# Nanobody variants against a bacterial universal stress protein

The starting design is a 118-residue nanobody (VHH) with no reliably predicted placement on its target, a bacterial universal stress protein. All structures and binding effects described here come from computation, and none has been measured.

Target sequence: MKILVAIDQSGYSQKALECAVAKALSEKAELFIVSVNEQLYEYAEFAVGVDIEDKFTTMAHEIVDKAVAYAKGKGVAAHGELLKSHSAAGTVIDFAKDKGVDLIVVGSRGRGAIERFLLGSVATKIVTHATCSVLVVR

Starting design: EVQLLESGGGEVQPGGSLRLSCAASGFTLSDYFMHWYRQAPGKQREWVSQIDSYGDTYYAESVKGRFTISRDNAKNTLYLQMSSLRAEDTAVYYCARDRPYYPPPDVWGQGTLVTVKP

Modelled complex:
Amino acid sequence: MKILVAIDQSGYSQKALECAVAKALSEKAELFIVSVNEQLYEYAEFAVGVDIEDKFTTMAHEIVDKAVAYAKGKGVAAHGELLKSHSAAGTVIDFAKDKGVDLIVVGSRGRGAIERFLLGSVATKIVTHATCSVLVVR
Amino acid sequence: EVQLLESGGGEVQPGGSLRLSCAASGFTLSDYFMHWYRQAPGKQREWVSQIDSYGDTYYAESVKGRFTISRDNAKNTLYLQMSSLRAEDTAVYYCARDRPYYPPPDVWGQGTLVTVKP
Repeated sequence: MKILVAIDQSGYSQKALECAVAKALSEKAELFIVSVNEQLYEYAEFAVGVDIEDKFTTMAHEIVDKAVAYAKGKGVAAHGELLKSHSAAGTVIDFAKDKGVDLIVVGSRGRGAIERFLLGSVATKIVTHATCSVLVVR
Repeated sequence: EVQLLESGGGEVQPGGSLRLSCAASGFTLSDYFMHWYRQAPGKQREWVSQIDSYGDTYYAESVKGRFTISRDNAKNTLYLQMSSLRAEDTAVYYCARDRPYYPPPDVWGQGTLVTVKP
């Protein structure tokens, strides 16, 4: 069984991570921990050096690294992936298809969520378009 | 052979409109994330807009509300409808094919020139 959890810096992402790690442990599943950086999508094609974008990339790597370390502390060896795209939901769905993921775990909201009765736009798109099971964690 | 071919560029007056087209061959356009980029003389290429494989659209702040990206899956063609054009929109416009987690784009068109007269 393969599980993917999509994370960002929100509190909803942390709950999703905790749930995904617990499920991966109990089911002895392979876990992918994915974060999509929407701000740094164009720089790689010709850039080699350090610039302002490297600071944001470093912060995004830290989020994934901390999540992988959390999983390791619970006995789960997870694959951490930082992806760059303008479309977080589309990227998560396509990554899940490519890896043969059986379950996508997401928080009900991310950064910029509006109100308690709205499912966040990323989660909504994943639920709508994913070809595998999706677990939305509140 | 995988190819992208832009057309529809030209000269316009400020406030004018143009529609750019990008014909794709050798692949199904809707299976990919598609972009428009532009490059003004002497400047770095900058991202303009994206449509993802699920039909969601995204815009650079500088063009939001003035440009509309779309596609026609039956014609395998990407479009950029540009309106309220300004002198700073003068650039060569490129369409590009992208895979969502393998940046940068792997296929580029030749570009089409848009000139907004001062």

Residues are numbered sequentially along each chain, without an antibody numbering scheme. Each round changes the reference, meaning the best design so far, and is compared with it. Target residues are always labelled as such, and all others belong to the binder.

1. D98E, Y101F and P104Y, all in CDR3, are computed to be about neutral, so the start remains the reference. The variant does have a defined placement: F101 rests against target helix residues D94, F95 and D98, while binder E98 grazes target S85 and Y104 grazes target K84. These contacts bring no clear overall gain.

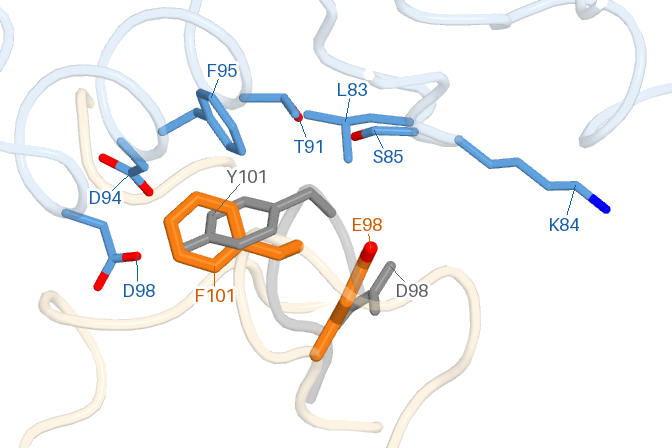
Y101F and D98E near target K84, S85, D94, F95 and D98, with old side chains in gray, new ones in orange and target residues in blue. Here and below, any dashes link polar atoms that lie close in one sampled model; some don't hold up in repeat predictions, and the text doesn't count them.

2. Pairing Y101F with P103G is computed to be unfavorable. CDR3 loses a hydroxyl and trades a rigid proline for a flexible glycine. Neither this variant nor the reference is placed reliably, so contacts cannot explain the result.

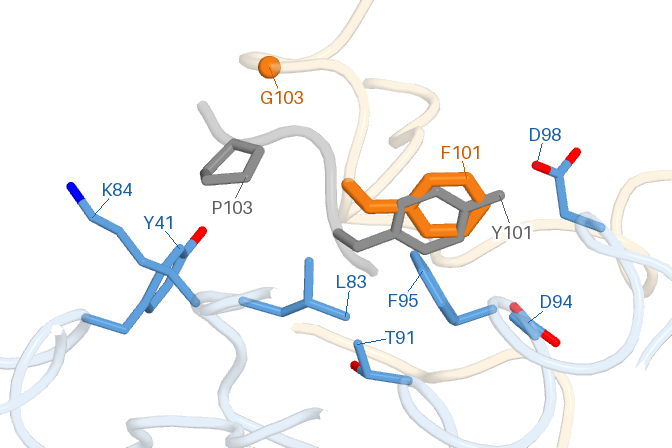
Y101F and P103G with target Y41, L83, K84, T91, D94, F95 and D98.

3. Q50F in CDR2 and Y102H in CDR3 are computed to be unfavorable. A polar amide becomes a hydrophobic ring, and a tyrosine becomes a smaller, more polar ring. The binder's position stays uncertain, leaving the cause open.

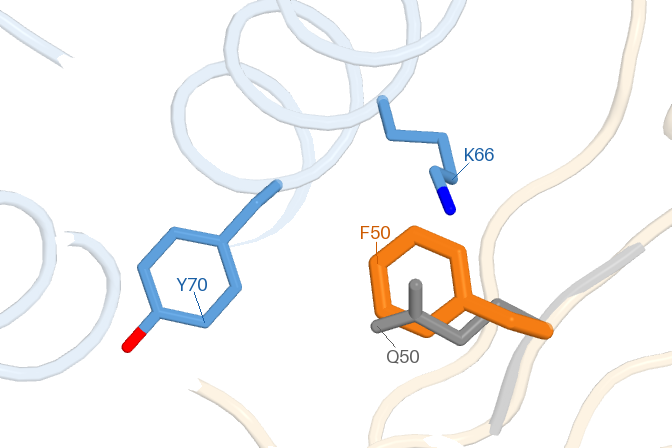
Q50F near target K66 and Y70, with the old binder laid onto the new pose.

4. With Y101F and P104F, the result is computed to be unfavorable. CDR3 becomes more hydrophobic, but this is not enough to give it a defined site on the target.

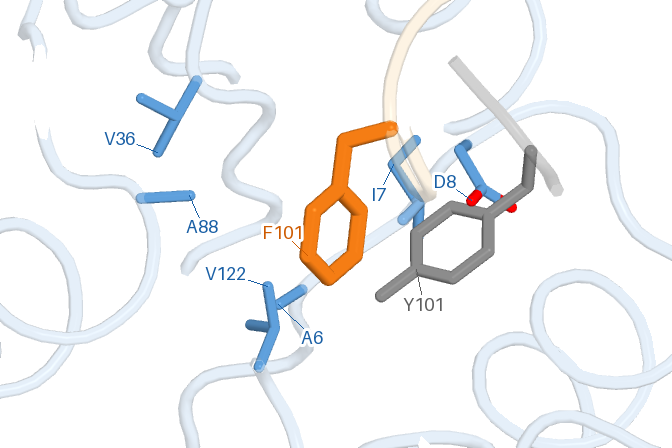
Y101F near target A6, I7, D8, V36, A88 and V122, with the old binder superposed on the new pose.

5. The combination of Y54Q in CDR2 and P104N in CDR3 is computed to be unfavorable. Both changes replace a ring with a polar amide, and there are no dependable contacts from which to read a reason.

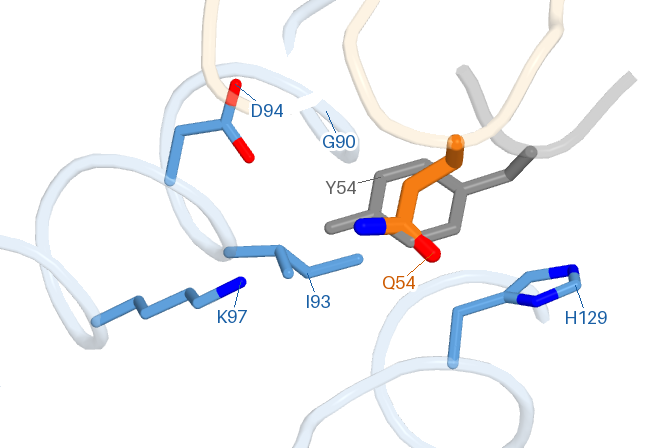
Y54Q with target G90, I93, D94, K97 and H129.

6. Q50R and D52S are computed to be unfavorable. They make CDR2 more positive by adding an arginine and removing a carboxylate. With the interface still unresolved, the outcome cannot be tied to any charge pairing.

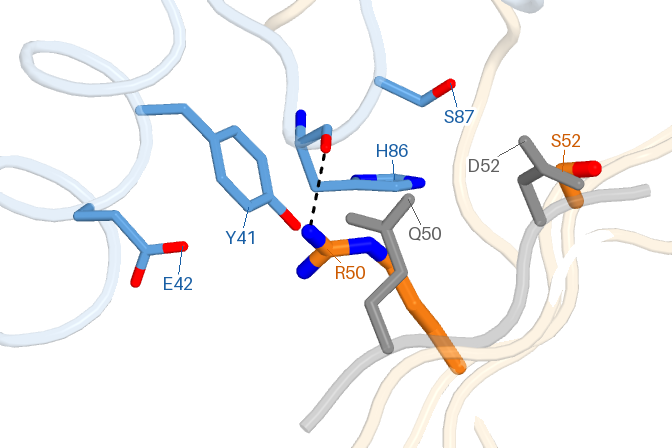
Q50R and D52S with target Y41, E42, H86 and S87.

7. Applied together, Y101F, P103G and P104Y are computed to be unfavorable. Replacing these prolines should loosen CDR3, yet in this combination no trustworthy placement emerges. The start is still the reference.

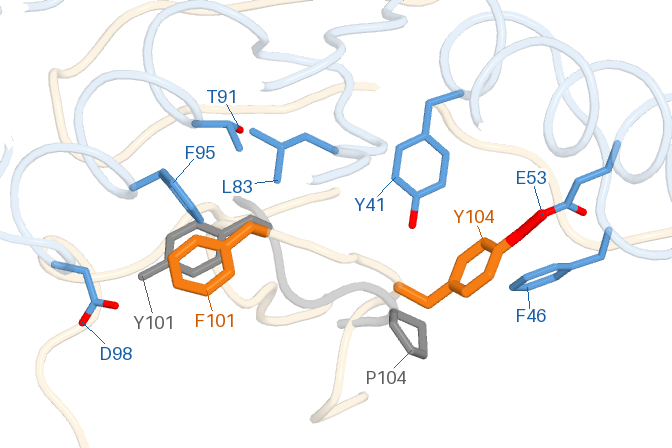
Y101F and P104Y with target Y41, F46, E53, L83, T91, F95 and D98.

8. D98E, P103G and P104Y are computed to be strongly favorable, and this variant becomes the reference. The previously unplaced CDR3 now lies along a target strand, where G103 makes a backbone-to-backbone hydrogen bond with target K84. E98 hydrogen-bonds to target S85 in the adjoining loop, and Y104 brushes target Y41. Glycine offers the backbone NH and freedom that proline lacks, and glutamate reaches farther than aspartate, which may explain the fit. No single change is isolated: rounds 1 and 7 each contain part of this set, but both also carry Y101F.

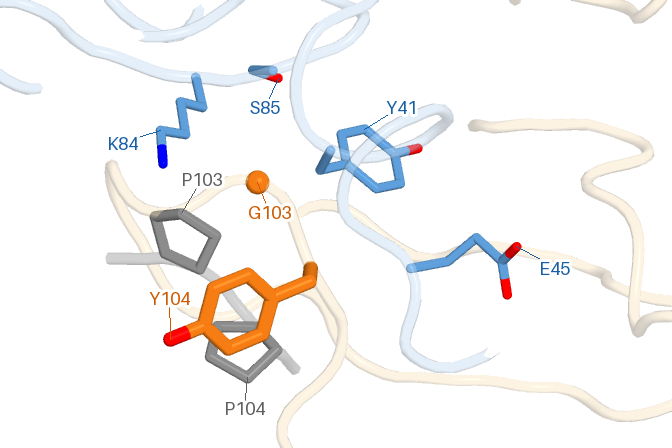
P103G and P104Y with target Y41, E45, K84 and S85.

9. In CDR2, S53Y with Y54L is computed to be strongly unfavorable. In the reference, S53 only skims target D94, whereas Y54 lies against target helix residues G90, I93, D94 and H129 and hydrogen-bonds to target D94 and K97. The variant loses its defined placement. A leucine side chain cannot make those bonds, and a bulky residue at 53 may crowd the helix, so either change could be responsible.

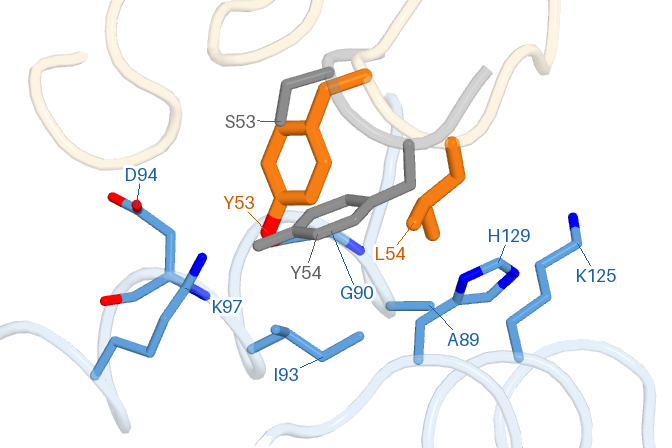
S53Y and Y54L with target G90, I93, D94, K97, K125 and H129.

10. Q50T in CDR2 and Y102I in CDR3 are computed to be favorable, and both are carried forward. Q50's hydrogen bonds to target S85 and the backbone of target S87 give way to T50 resting against target H86. Y102 lightly touches target Y41 and K84, while I102 has no lasting contact. The binder also shifts: D56 gains a hydrogen bond to target H129 and P100 meets target D94, but F33 leaves target T91, and Y101 and G103 lose their backbone bonds with target K84. The shorter threonine may fit the target loop better, though this mixed exchange does not clearly explain the gain.

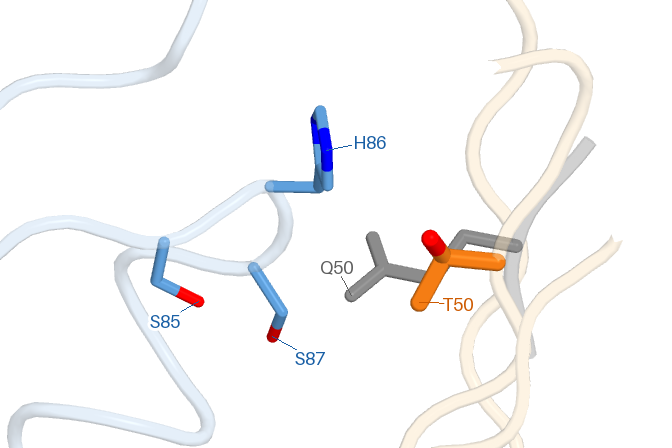
Q50T with target S85, H86 and S87.

11. L29F in CDR1, together with the reversal I102Y, is computed to be favorable and gives the next reference. Neither leucine nor phenylalanine at 29 keeps contact with the target, and the restored Y102 only grazes target K84. The binder shifts again, bringing F33 back to target T91 and framework residues Y37 and Q44 against target A44 and Y43, respectively. D56's bond to target H129 goes, as does the packing of P100 on target D94 and of Y101 on target D98. The benefit may be indirect, through loop shape, and cannot be assigned to either change alone.

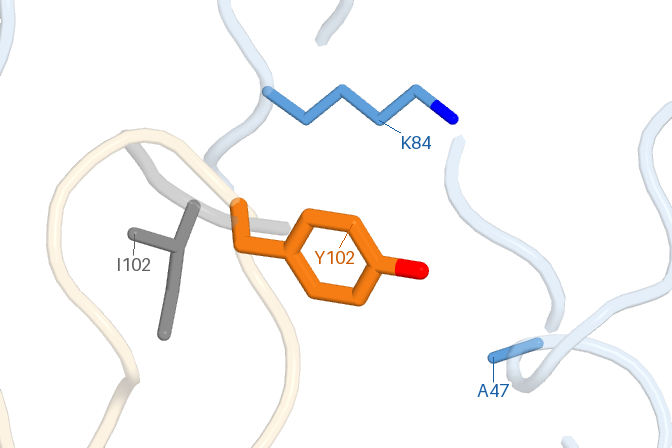
I102Y near target A47 and K84, with the old binder overlaid on the new pose.

12. T50S and Y101H are computed to be strongly unfavorable. Lacking threonine's methyl group, S50 keeps only slight contact with target H86. H101 retains the backbone bond with target K84, the hydrogen bond to target D98 and packing against target D94 and F95. However, it loses Y101's contact with target L83 and T91 and its bonds to the backbone of target D94 and F95. Elsewhere, Y54 stops packing against target D94, and Y104 loses its bond to target Y41. The smaller side chains probably leave the interface less well filled.

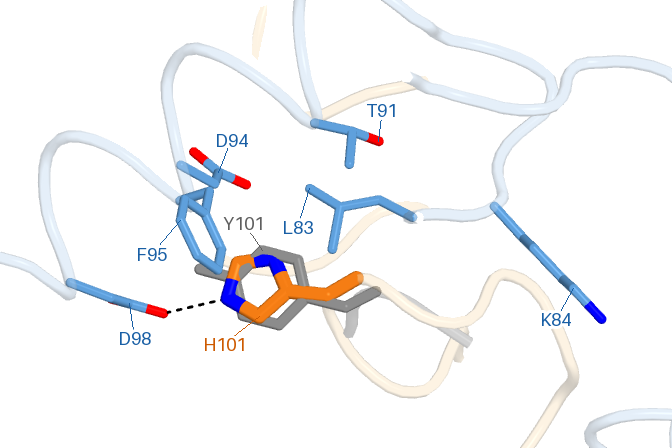
Y101H with target L83, K84, T91, D94, F95 and D98.

13. Introducing leucines through D52L and Y101L is computed to be strongly unfavorable. In the reference, D52 of CDR2 touches and hydrogen-bonds to target S87, while Y101 bridges the target's strand and helix. The variant can no longer be placed reliably, plausibly because leucine supplies neither the polar groups nor the flat ring used at these sites.

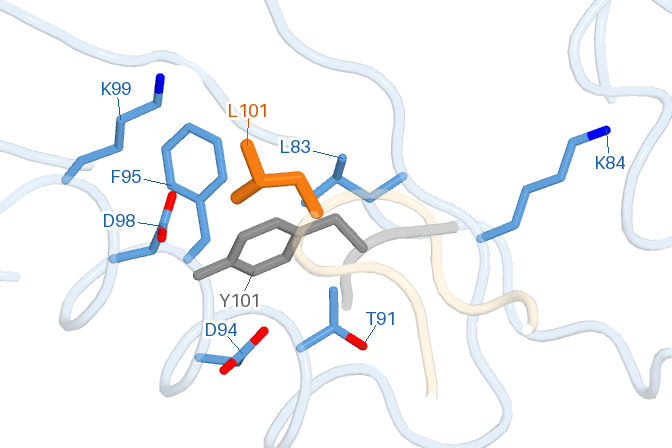
Y101L with target L83, K84, T91, D94, F95, D98 and K99.

14. Y54N with Y104L is computed to be strongly unfavorable. Of Y54's broad helix contacts and hydrogen bonds, N54 keeps only contact with target H129. Y104 lies against target L40 and A47 and bonds to the backbone of target Y41, whereas L104 simply rests on that tyrosine. Y101 gains packing against target D98 and Y102 a backbone bond to target Y41, but Q44, Y101 and W108 lose target Y43, T91 and A44, respectively. At least one of the replaced tyrosines appears to matter for its reach and polar tip.

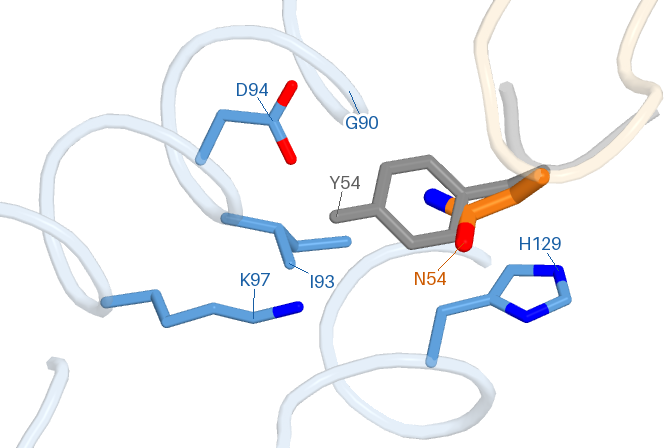
Y54N with target G90, I93, D94, K97 and H129.

15. For F33H in CDR1 and G103W in CDR3, the effect is computed to be strongly unfavorable. F33 covers target S87, G90, T91 and D94 in the reference, and G103 pairs with the backbone of target K84. After the changes, the binder's position is uncertain. Tryptophan may obstruct the close approach to the strand, and histidine may cover the helix less well, but the two effects are not separated.

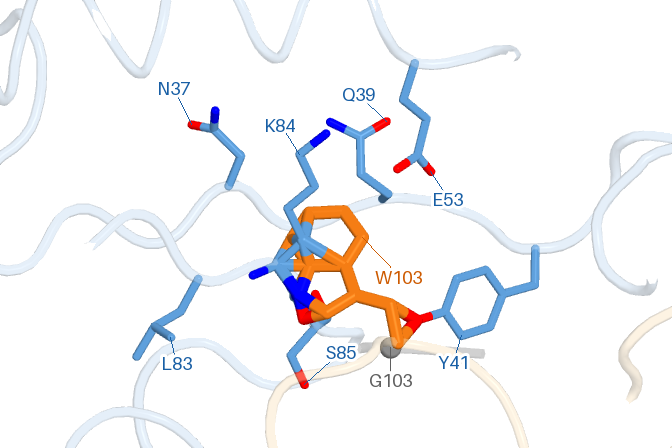
G103W with target N37, Q39, Y41, E53, L83, K84 and S85.

16. D56L and Y58H in CDR2, with Y104D in CDR3, are computed to be unfavorable. L56 touches target K125 as D56 does. H58 stays against target H86 and S87, but exchanges Y58's hydrogen bonds to target S87 and K125 for bonding to the backbone of target H86. D104 gives up the tyrosine's packing and hydrogen bond, and merely skims target Y41 and K84. Framework residues Y37 and Q44 lose their packing, and R45 loses its backbone bond with target A44. A short, charged residue probably suits the nonpolar patch at target L40 and A47 poorly, though the CDR2 changes may contribute.

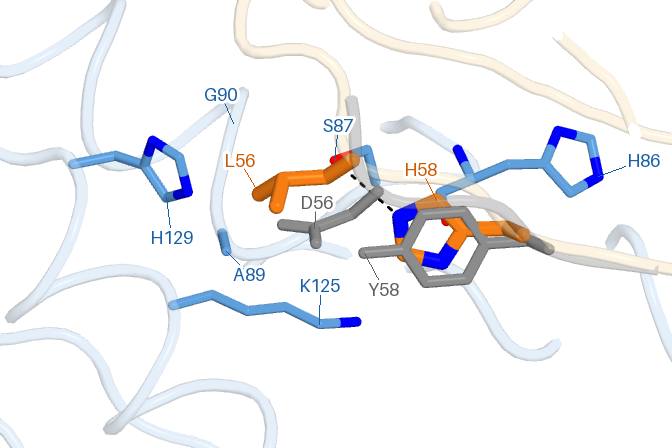
Y58H and D56L with target H86, S87, A89, G90, K125 and H129.

17. The set Y58F, Y101P and Y104R is computed to be unfavorable. F58 still lies against target H86 and S87 but has no hydroxyl for hydrogen bonding. P101 touches target T91, D94 and F95 while losing target L83 and all of Y101's hydrogen bonds. R104 makes no persistent contact. As the binder shifts, P100 meets target D94 and Y102 meets target L83 and F95, while F33, Y37 and Q44 leave target T91, A44 and Y43, respectively. The new packing apparently does not make up for these losses.

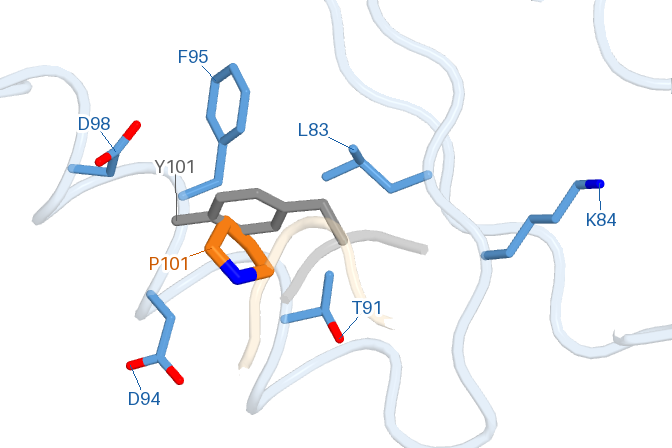
Y101P with target L83, K84, T91, D94, F95 and D98.

The best design overall is the reference from round 11, which differs from the start by L29F, Q50T, D98E, P103G and P104Y. It is computed to be far more favorable than the start, and its interface is predicted with confidence.

Final design: EVQLLESGGGEVQPGGSLRLSCAASGFTFSDYFMHWYRQAPGKQREWVSTIDSYGDTYYAESVKGRFTISRDNAKNTLYLQMSSLRAEDTAVYYCARERPYYGYPDVWGQGTLVTVKP

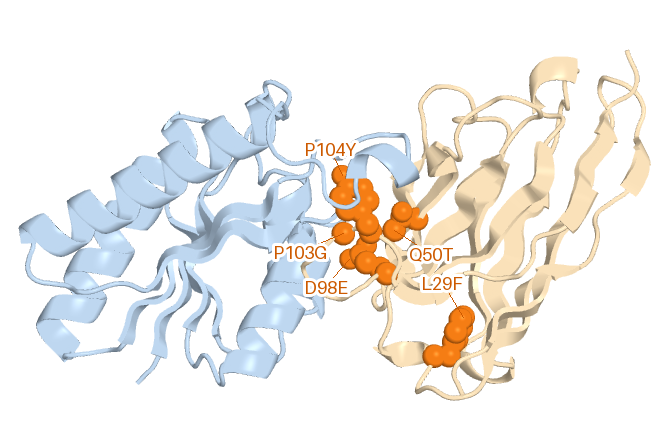
The whole final complex, with the target in pale blue, the binder in pale orange and the side chains that differ from the start as orange spheres.

On this target, the predictions favor aromatic side chains that both cover surface and form hydrogen bonds. Y101 spans the target's L83–K84 strand and neighboring helix, Y54 sits by target D94, K97 and H129, Y58 links the target's H86–S87 loop to its K125, and Y104 reaches target L40, Y41 and A47. F33 adds packing around target T91. Along the target's K84–S87 stretch, the favored combination is glycine at 103 for backbone pairing, glutamate at 98 and aspartate at 52 for the target serines, and a compact threonine at 50. The framework also takes part, with Y37, Q44 through W47 and W108 meeting target E42 through E45.

The predictions disfavor variants that replace the interface tyrosines with smaller, aliphatic or charged residues, place bulky rings at 53 or 103, or keep prolines at 103 and 104. Because every round combines changes, these preferences are better supported as sets than as rules for single positions.